# Reading a minibinder's interface with a prolyl isomerase

The surface our binder covers spans strands, loops and helices, with hydrophobic patches bordered by polar side chains. It belongs to a peptidyl-prolyl cis-trans isomerase from Candidatus Aenigmatarchaeota archaeon, and the 63-residue binder meets it with an N-terminal loop and three helices.

Target sequence: MKEGDFVSIEFTGRIKDTDEVFDTTSEEMAKLAGIYNEKTNYGPIPIIIGARQLIPGLEDAVKELNVGEKKKVNLASDKAFGEKNPELIKLLPMSVFKDNKMEPSPGRMVNFNGLQGKILSIDGGRVKVDFNHPLAGKAIEYEVEIKEEILESNDKIKSAVRYFTGIKYEDANVTVNGSEATINAQKFDFPKQVKQGIADTIMKWVDGIAKVNFVDTFEKKN

Starting binder: GEAIQKGLQEEFEELFSKLNDEQTVEFLKLFKKAIKEYRKKSGPDIEDVKLVLMVEALKKTLQ

A model of the two together, with the target as the first chain:
Amino acid sequence: MKEGDFVSIEFTGRIKDTDEVFDTTSEEMAKLAGIYNEKTNYGPIPIIIGARQLIPGLEDAVKELNVGEKKKVNLASDKAFGEKNPELIKLLPMSVFKDNKMEPSPGRMVNFNGLQGKILSIDGGRVKVDFNHPLAGKAIEYEVEIKEEILESNDKIKSAVRYFTGIKYEDANVTVNGSEATINAQKFDFPKQVKQGIADTIMKWVDGIAKVNFVDTFEKKN
Amino acid sequence: GEAIQKGLQEEFEELFSKLNDEQTVEFLKLFKKAIKEYRKKSGPDIEDVKLVLMVEALKKTLQ
């Protein structure tokens, strides 16, 4: 595959030494591995080759594959989630935990509305928290398969919505008129920054699209 | 998935690494506010949206 190609991929990621599954596009695998999330829309994920939408080792692997091909890759940390970065270790006052009704303890994970950290130590009313990615510094294995190339502009635009939001393809109605794409995903109220990211990706990677509209449609019921 | 959103994750880590401890507290407050507003206005909680909101809160904190 080459830069600018839109493809759908399936993958499963494992921690190399333990074979523990930490990431998968498969609903069945997620259930078997105990990482199932009911809010996740499993199945093939659309990506754009060369758009830096995958970890480096997976992007390199996908570039070498054709549709229907799969590859198993072993990735050192520099091709995956990087090394531990000491600048991502922060010292927080105990009041942050009290204000969030948290009881910090060394070795435990904390969750700030989706941002996770590991408590390293508590000293003098200060809590040291490691906000590094859990897999930073670890070697991992991915199996990846290209399922399909996405060729039609309408489908490419739906792919951009799914990449950024994870919603089902059928939940985004897309029309193209000349250089304008119009997206209706009115079941959802995306933040402006998400809409901007989707629009920028479409205008950069979908040939001939210069404007993106997000609309809601309301119809009279009879 | 962990394999996707590499650009946003890198941007998050780049900006977050620049915060001092006081700015980290401010960021956590801004992010909490942003997530609360998103959940109030939106239907289902979309995991991928959280990372975008984190990056936006970081940019505001570093202003």

Every structure and every change in binding here is computed, with none measured. Each trial makes replacements in the baseline, the best design so far, and is compared with it. Replaced positions are always the binder's.

## 1. Position 28

Introduce L to I at position 28, in helix 2, and you get no real shift in predicted binding. Both isomers rest against target L92 and F112, so this hydrophobic patch seems to accept either shape. The baseline stays.

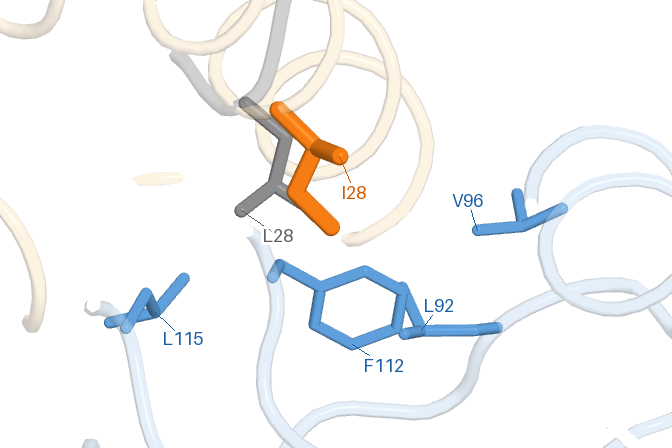
L to I at position 28 near target L92, V96, F112 and L115, with the old side chain gray, the new one orange and target residues blue. Here and below, any dashes link polar atoms that lie close in one sampled model; the text counts only contacts that most of the models share.

## 2. Position 16

Per the model, F to W at position 16, in helix 1, probably lowers affinity. Tryptophan keeps phenylalanine's contacts with target L88, K90 and F131 and adds L115, while binder A3 and D21 lose hydrogen bonds. The larger ring may disturb the fit elsewhere, though the contacts do not settle this. F16 stays.

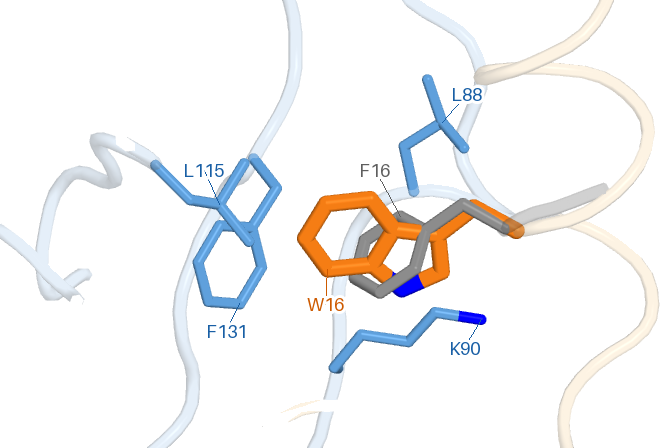
F to W at position 16, with target L88, K90, L115 and F131.

## 3. Position 10

Here is what E to A at position 10, in helix 1, does: it leaves predicted affinity about the same. The salt bridge to target R52 disappears, and alanine finds no steady partner. That charge pair apparently contributes little, as is common where water competes. The baseline keeps E10.

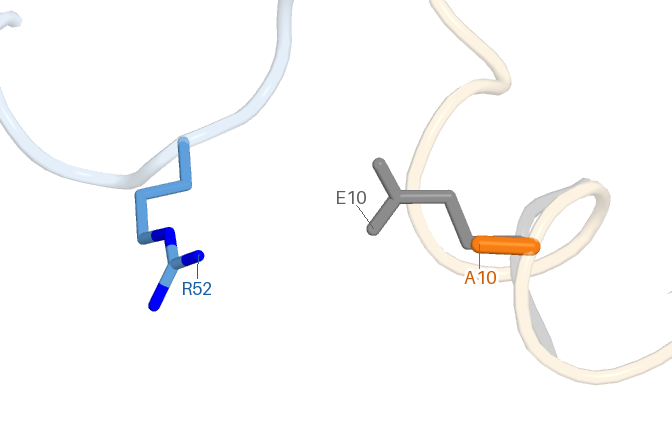
E to A at position 10, with target R52.

## 4. Position 56

The predicted outcome of E to Q at position 56, in helix 3, is a loss of binding. Glutamate lies against target Q193, whereas glutamine makes no lasting contact. Distant contacts also go, including binder E10's salt bridge, so the cause may not be local. E56 stays.

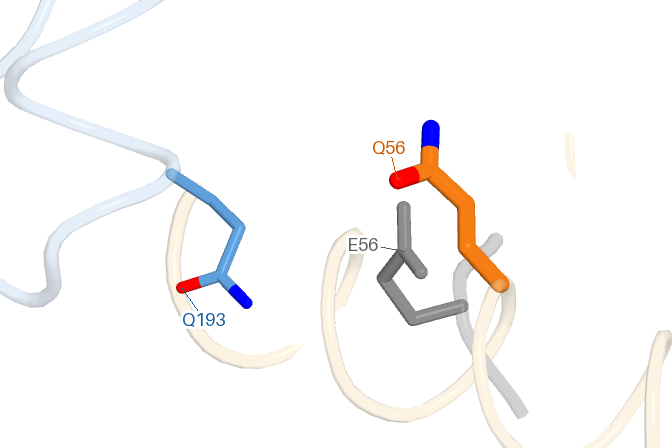
E to Q at position 56, with target Q193.

## 5. Positions 1, 5, 17 and 56

With G to S at position 1, Q to N at 5, S to A at 17 and E to A at 56, the binder is predicted to perform like the baseline, which stays.

In the N-terminal loop, S1 gains contact with target F11 and a hydrogen bond to D23. N5 preserves the bonds to target Q53 and Y163, which use the binder's backbone. Position 17 remains peripheral. A56 still meets target Q193, suggesting that a negative charge is not required there.

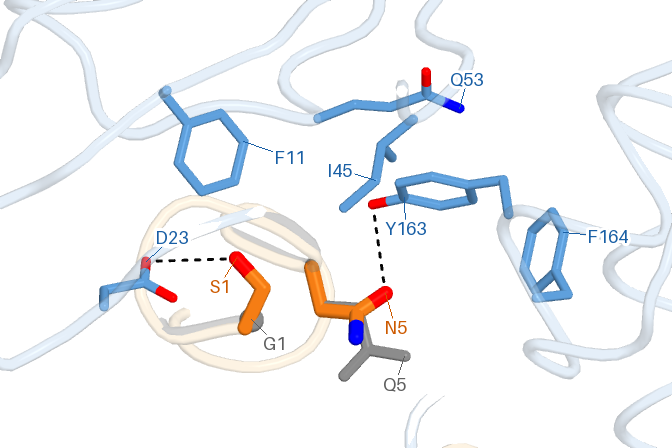
Q to N at position 5 and G to S at 1, with target F11, D23, Q53 and Y163.

## 6. Positions 1, 16, 24 and 54

Introduce G to K at position 1, F to Y at 16, T to Y at 24 and M to F at 54, and you get a large decline in predicted binding. The baseline stays.

K1 spreads toward target F11 and I45, and F54 retains L115. Y16 loses target K90, backbone hydrogen bond included, while Y24 in helix 2 trades L92 for F131. Neighboring tyrosines may crowd this patch, but no replacement is isolated.

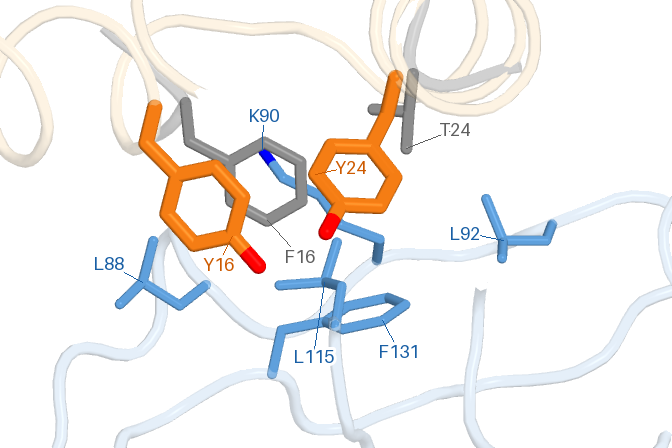
F to Y at position 16 and T to Y at 24, with target L88, K90, L92 and F131.

## 7. Positions 24, 35, 38 and 42

Per the model, T to E at position 24, I to S at 35, Y to F at 38 and S to N at 42, all in helix 2, probably do not alter affinity. None is kept.

E24 forms a salt bridge with target K90 but gives up L92. S35 and F38 retain target N113 and P191 respectively. N42 reaches target F188 and bonds to the backbone of D189, while binder D21 lets go of L91. Gains and losses may cancel.

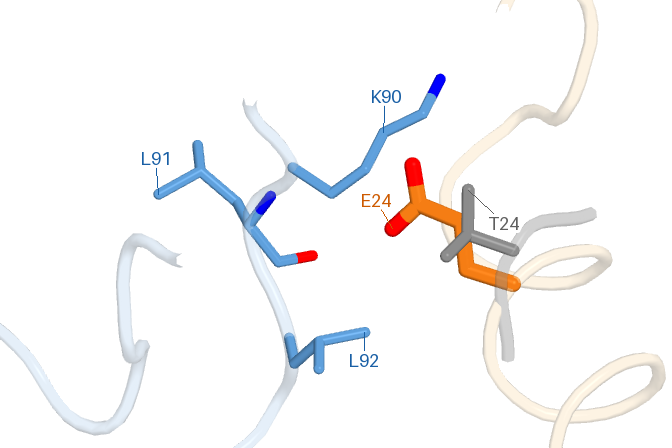
T to E at position 24, with target K90, L91 and L92.

## 8. Positions 1, 3, 4 and 16

Here is what G to R at position 1, A to M at 3, I to L at 4 and F to W at 16 do together: predicted affinity holds level. The baseline stays.

R1 bonds to target D23 through its backbone but sits near the like-charged R162. M3 extends to target L54 and L58, losing hydrogen bonds to D23 and Y142, and L4 loses F11. W16 repeats its trial 2 contacts, so the other replacements may offset its cost.

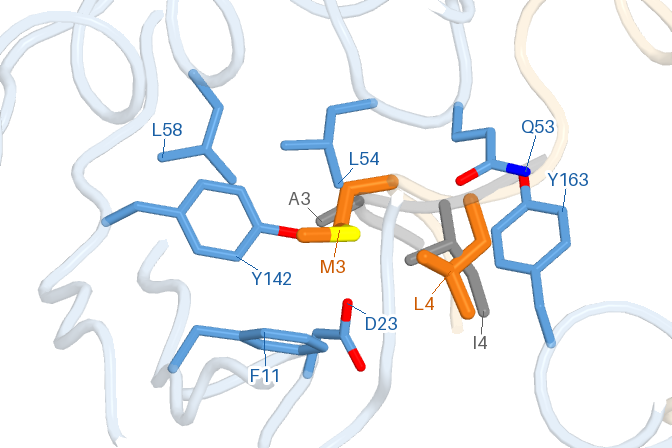
A to M at position 3 and I to L at 4, with target F11, L54, L58, Y142 and Y163.

## 9. Position 6

The predicted outcome of K to Y at position 6, early in helix 1, is improved binding. Tyrosine keeps lysine's contacts with target L54, I55 and P56 and adds R52. A ring plausibly covers this hydrophobic stretch better, without bringing a positive charge near the arginine. Binder G7 also gains a backbone bond to R52, though it does so without improvement in trials 2 and 5. Y6 enters the baseline.

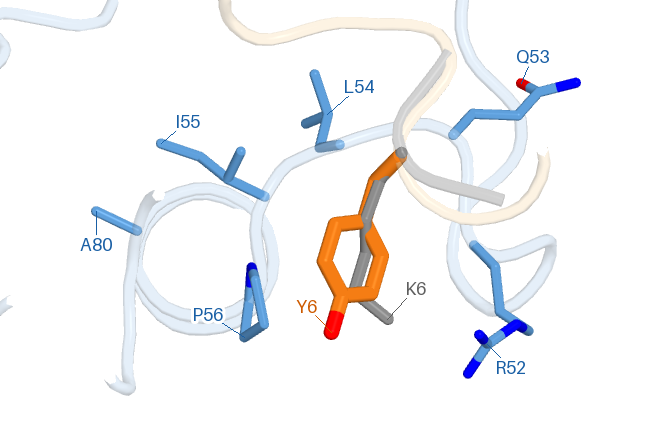
K to Y at position 6, with target R52, L54, I55 and P56.

## 10. Positions 3, 16, 44 and 56

With A to S at position 3, F to M at 16, P to A at 44 and E to D at 56, the binder is expected to match the baseline, which stays.

S3 adds side-chain hydrogen bonds to target D23 and Y142, and D56 adds one to Q193. M16 keeps phenylalanine's partners, so a ring seems optional. A44, in the loop after helix 2, loses target F188.

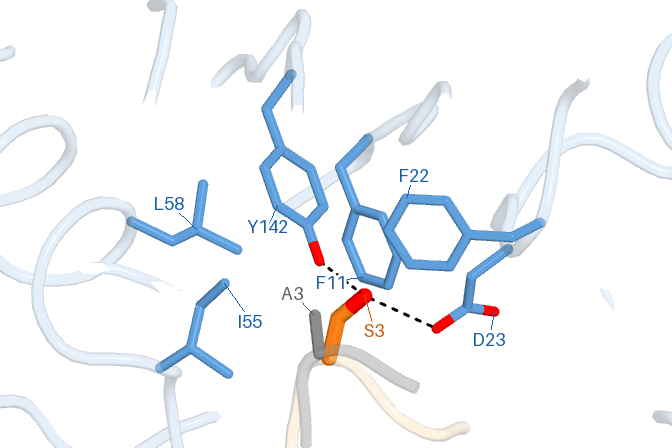
A to S at position 3, with target F11, D23, I55 and Y142.

## 11. Position 48

Introduce D to N at position 48, in the loop before helix 3, and you get essentially no shift in predicted binding. Aspartate touches target T165; asparagine instead meets F164 and bonds to the backbone of Y163. The exchange appears even, and D48 stays.

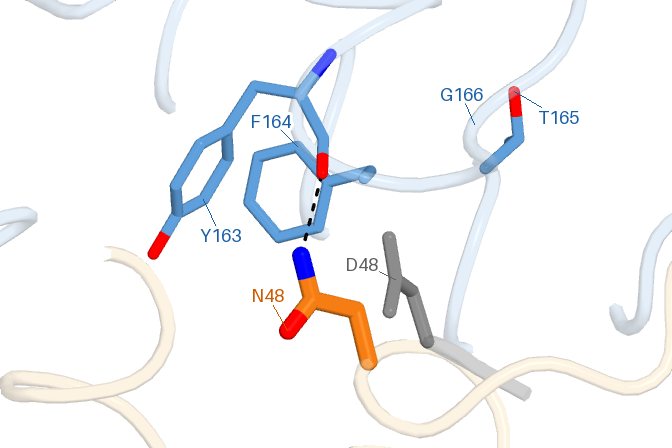
D to N at position 48, with target Y163, F164 and T165.

## 12. Positions 17, 32, 41 and 46

Per the model, S to F at position 17, K to Q at 32, K to R at 41 and I to S at 46 probably lower affinity. None is kept.

F17 leans on target E87. In helix 2, Q32 adds a hydrogen bond to target N113, and R41 forms a salt bridge with D189. Loop residue S46, however, loses target F188 and F190. That lost hydrophobic contact may outweigh the polar gains, although it is not tested alone.

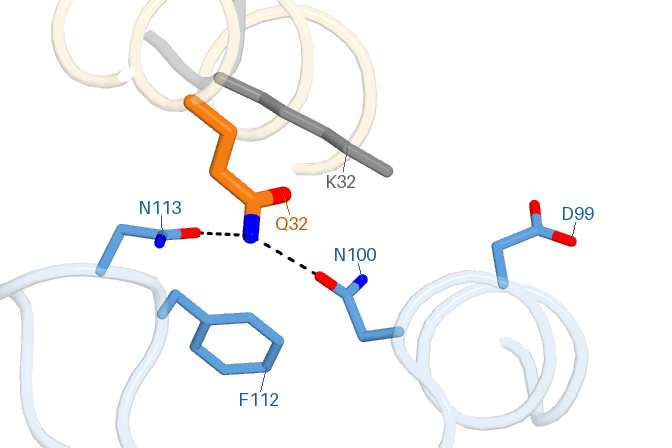
K to Q at position 32, with target N100, F112 and N113.

## 13. Positions 28, 41, 48 and 56

Here is what L to F at position 28, K to E at 41, D to N at 48 and E to K at 56 do: predicted affinity hardly moves. The baseline stays.

F28 extends its reach to target L115 and F131, while E41 brings a like charge beside D189. N48 bonds to target T165's backbone and K56 to Q193. Extra packing could be masking repulsion.

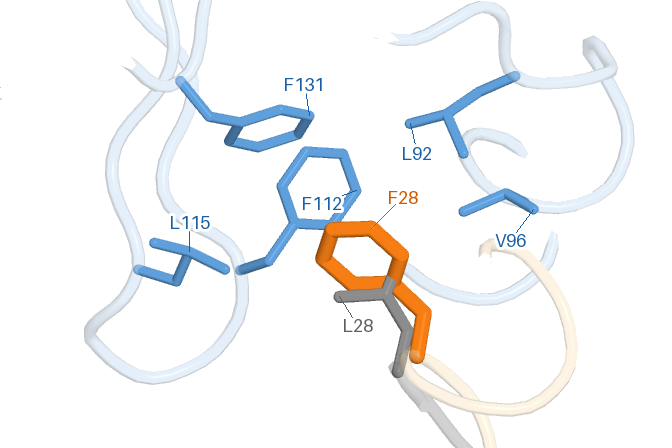
L to F at position 28, with target L92, F112, L115 and F131.

## 14. Positions 3, 6, 38 and 46

The predicted outcome of A to H at position 3, Y to I at 6, Y to W at 38 and I to T at 46 is a large loss of binding. The baseline stays.

H3 loses target Y142 and the backbone pairing with I55. I6 bonds to target R52's backbone but no longer packs against that residue. W38 adds target F190, while T46 bonds to F164's backbone and loses F188 and F190. Several anchors loosen together, so blame cannot be assigned.

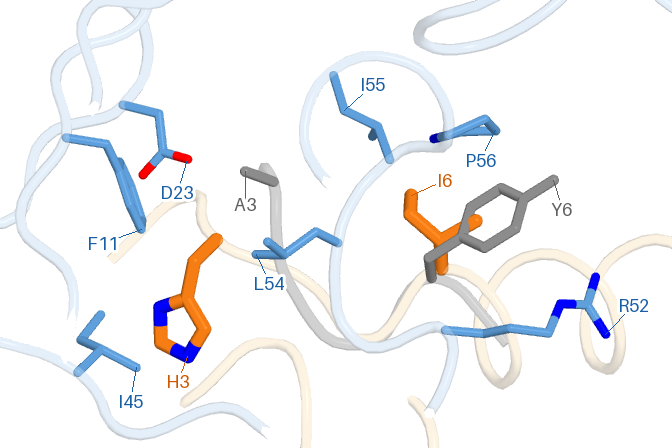
A to H at position 3 and Y to I at 6, with target F11, D23, R52, I55 and P56.

## 15. Positions 9, 16, 42 and 54

With Q to R at position 9, F to L at 16, S to N at 42 and M to L at 54, the binder is predicted to outperform the baseline. All four are carried forward.

In helix 1, Q9 has no steady partner, whereas the longer R9 lies against target H133 and bonds to F131's backbone. L16 retains target L88, K90 and F131, and L54 in helix 3 retains L115. N42 engages target F188 and D189, as in the neutral trial 7. The credit belongs to the set.

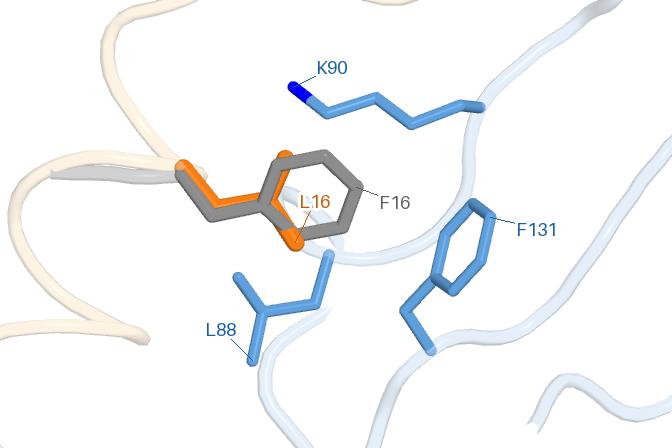
F to L at position 16, with target L88, K90 and F131.

## 16. Position 50

Introduce K to Y at position 50, in helix 3, and you get no appreciable shift in predicted binding. Lysine's hydrogen bond to the backbone of target G114 gives way to tyrosine resting against that glycine, apparently a fair trade. K50 stays.

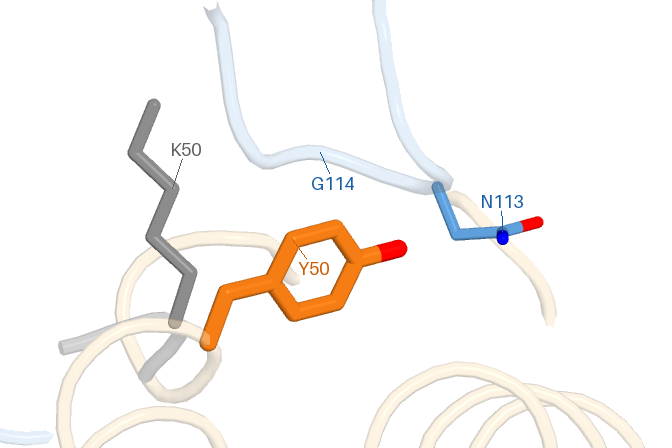
K to Y at position 50, with target N113 and G114.

## What this target wants

The best design comes from trial 15 and differs from the start by Y6, R9, L16, N42 and L54.

Final binder: GEAIQYGLREEFEELLSKLNDEQTVEFLKLFKKAIKEYRKKNGPDIEDVKLVLLVEALKKTLQ

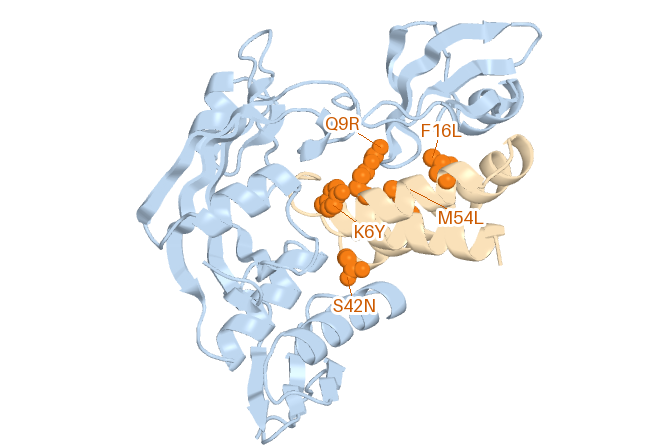
The whole final complex, with the target pale blue, the binder pale orange and side chains that differ from the start as orange spheres.

The predictions favor an N-terminal segment that pairs its backbone with target R52, Q53 and I55, with hydrophobic I4 against F11, I45 and Y163. Tyrosine at binder position 6, covering target R52 and L54 to P56, is the only replacement that improves predicted binding alone.

Hydrophobic residues carry the central interface: leucine, phenylalanine or methionine at binder position 16, and leucine or a similar residue at 28 and 54. Arginine at 9 and asparagine at 42, both bonding to target backbone, are favored as part of a set. Position 56 accepts varied side chains in combinations that retain target Q193, and the salt bridge at position 10 seems dispensable.

The predictions argue against tryptophan at 16 or glutamine at 56 as lone replacements. More tentatively, since the evidence comes from combinations, avoid paired tyrosines at 16 and 24, histidine at 3 with isoleucine at 6, and small polar residues at 46.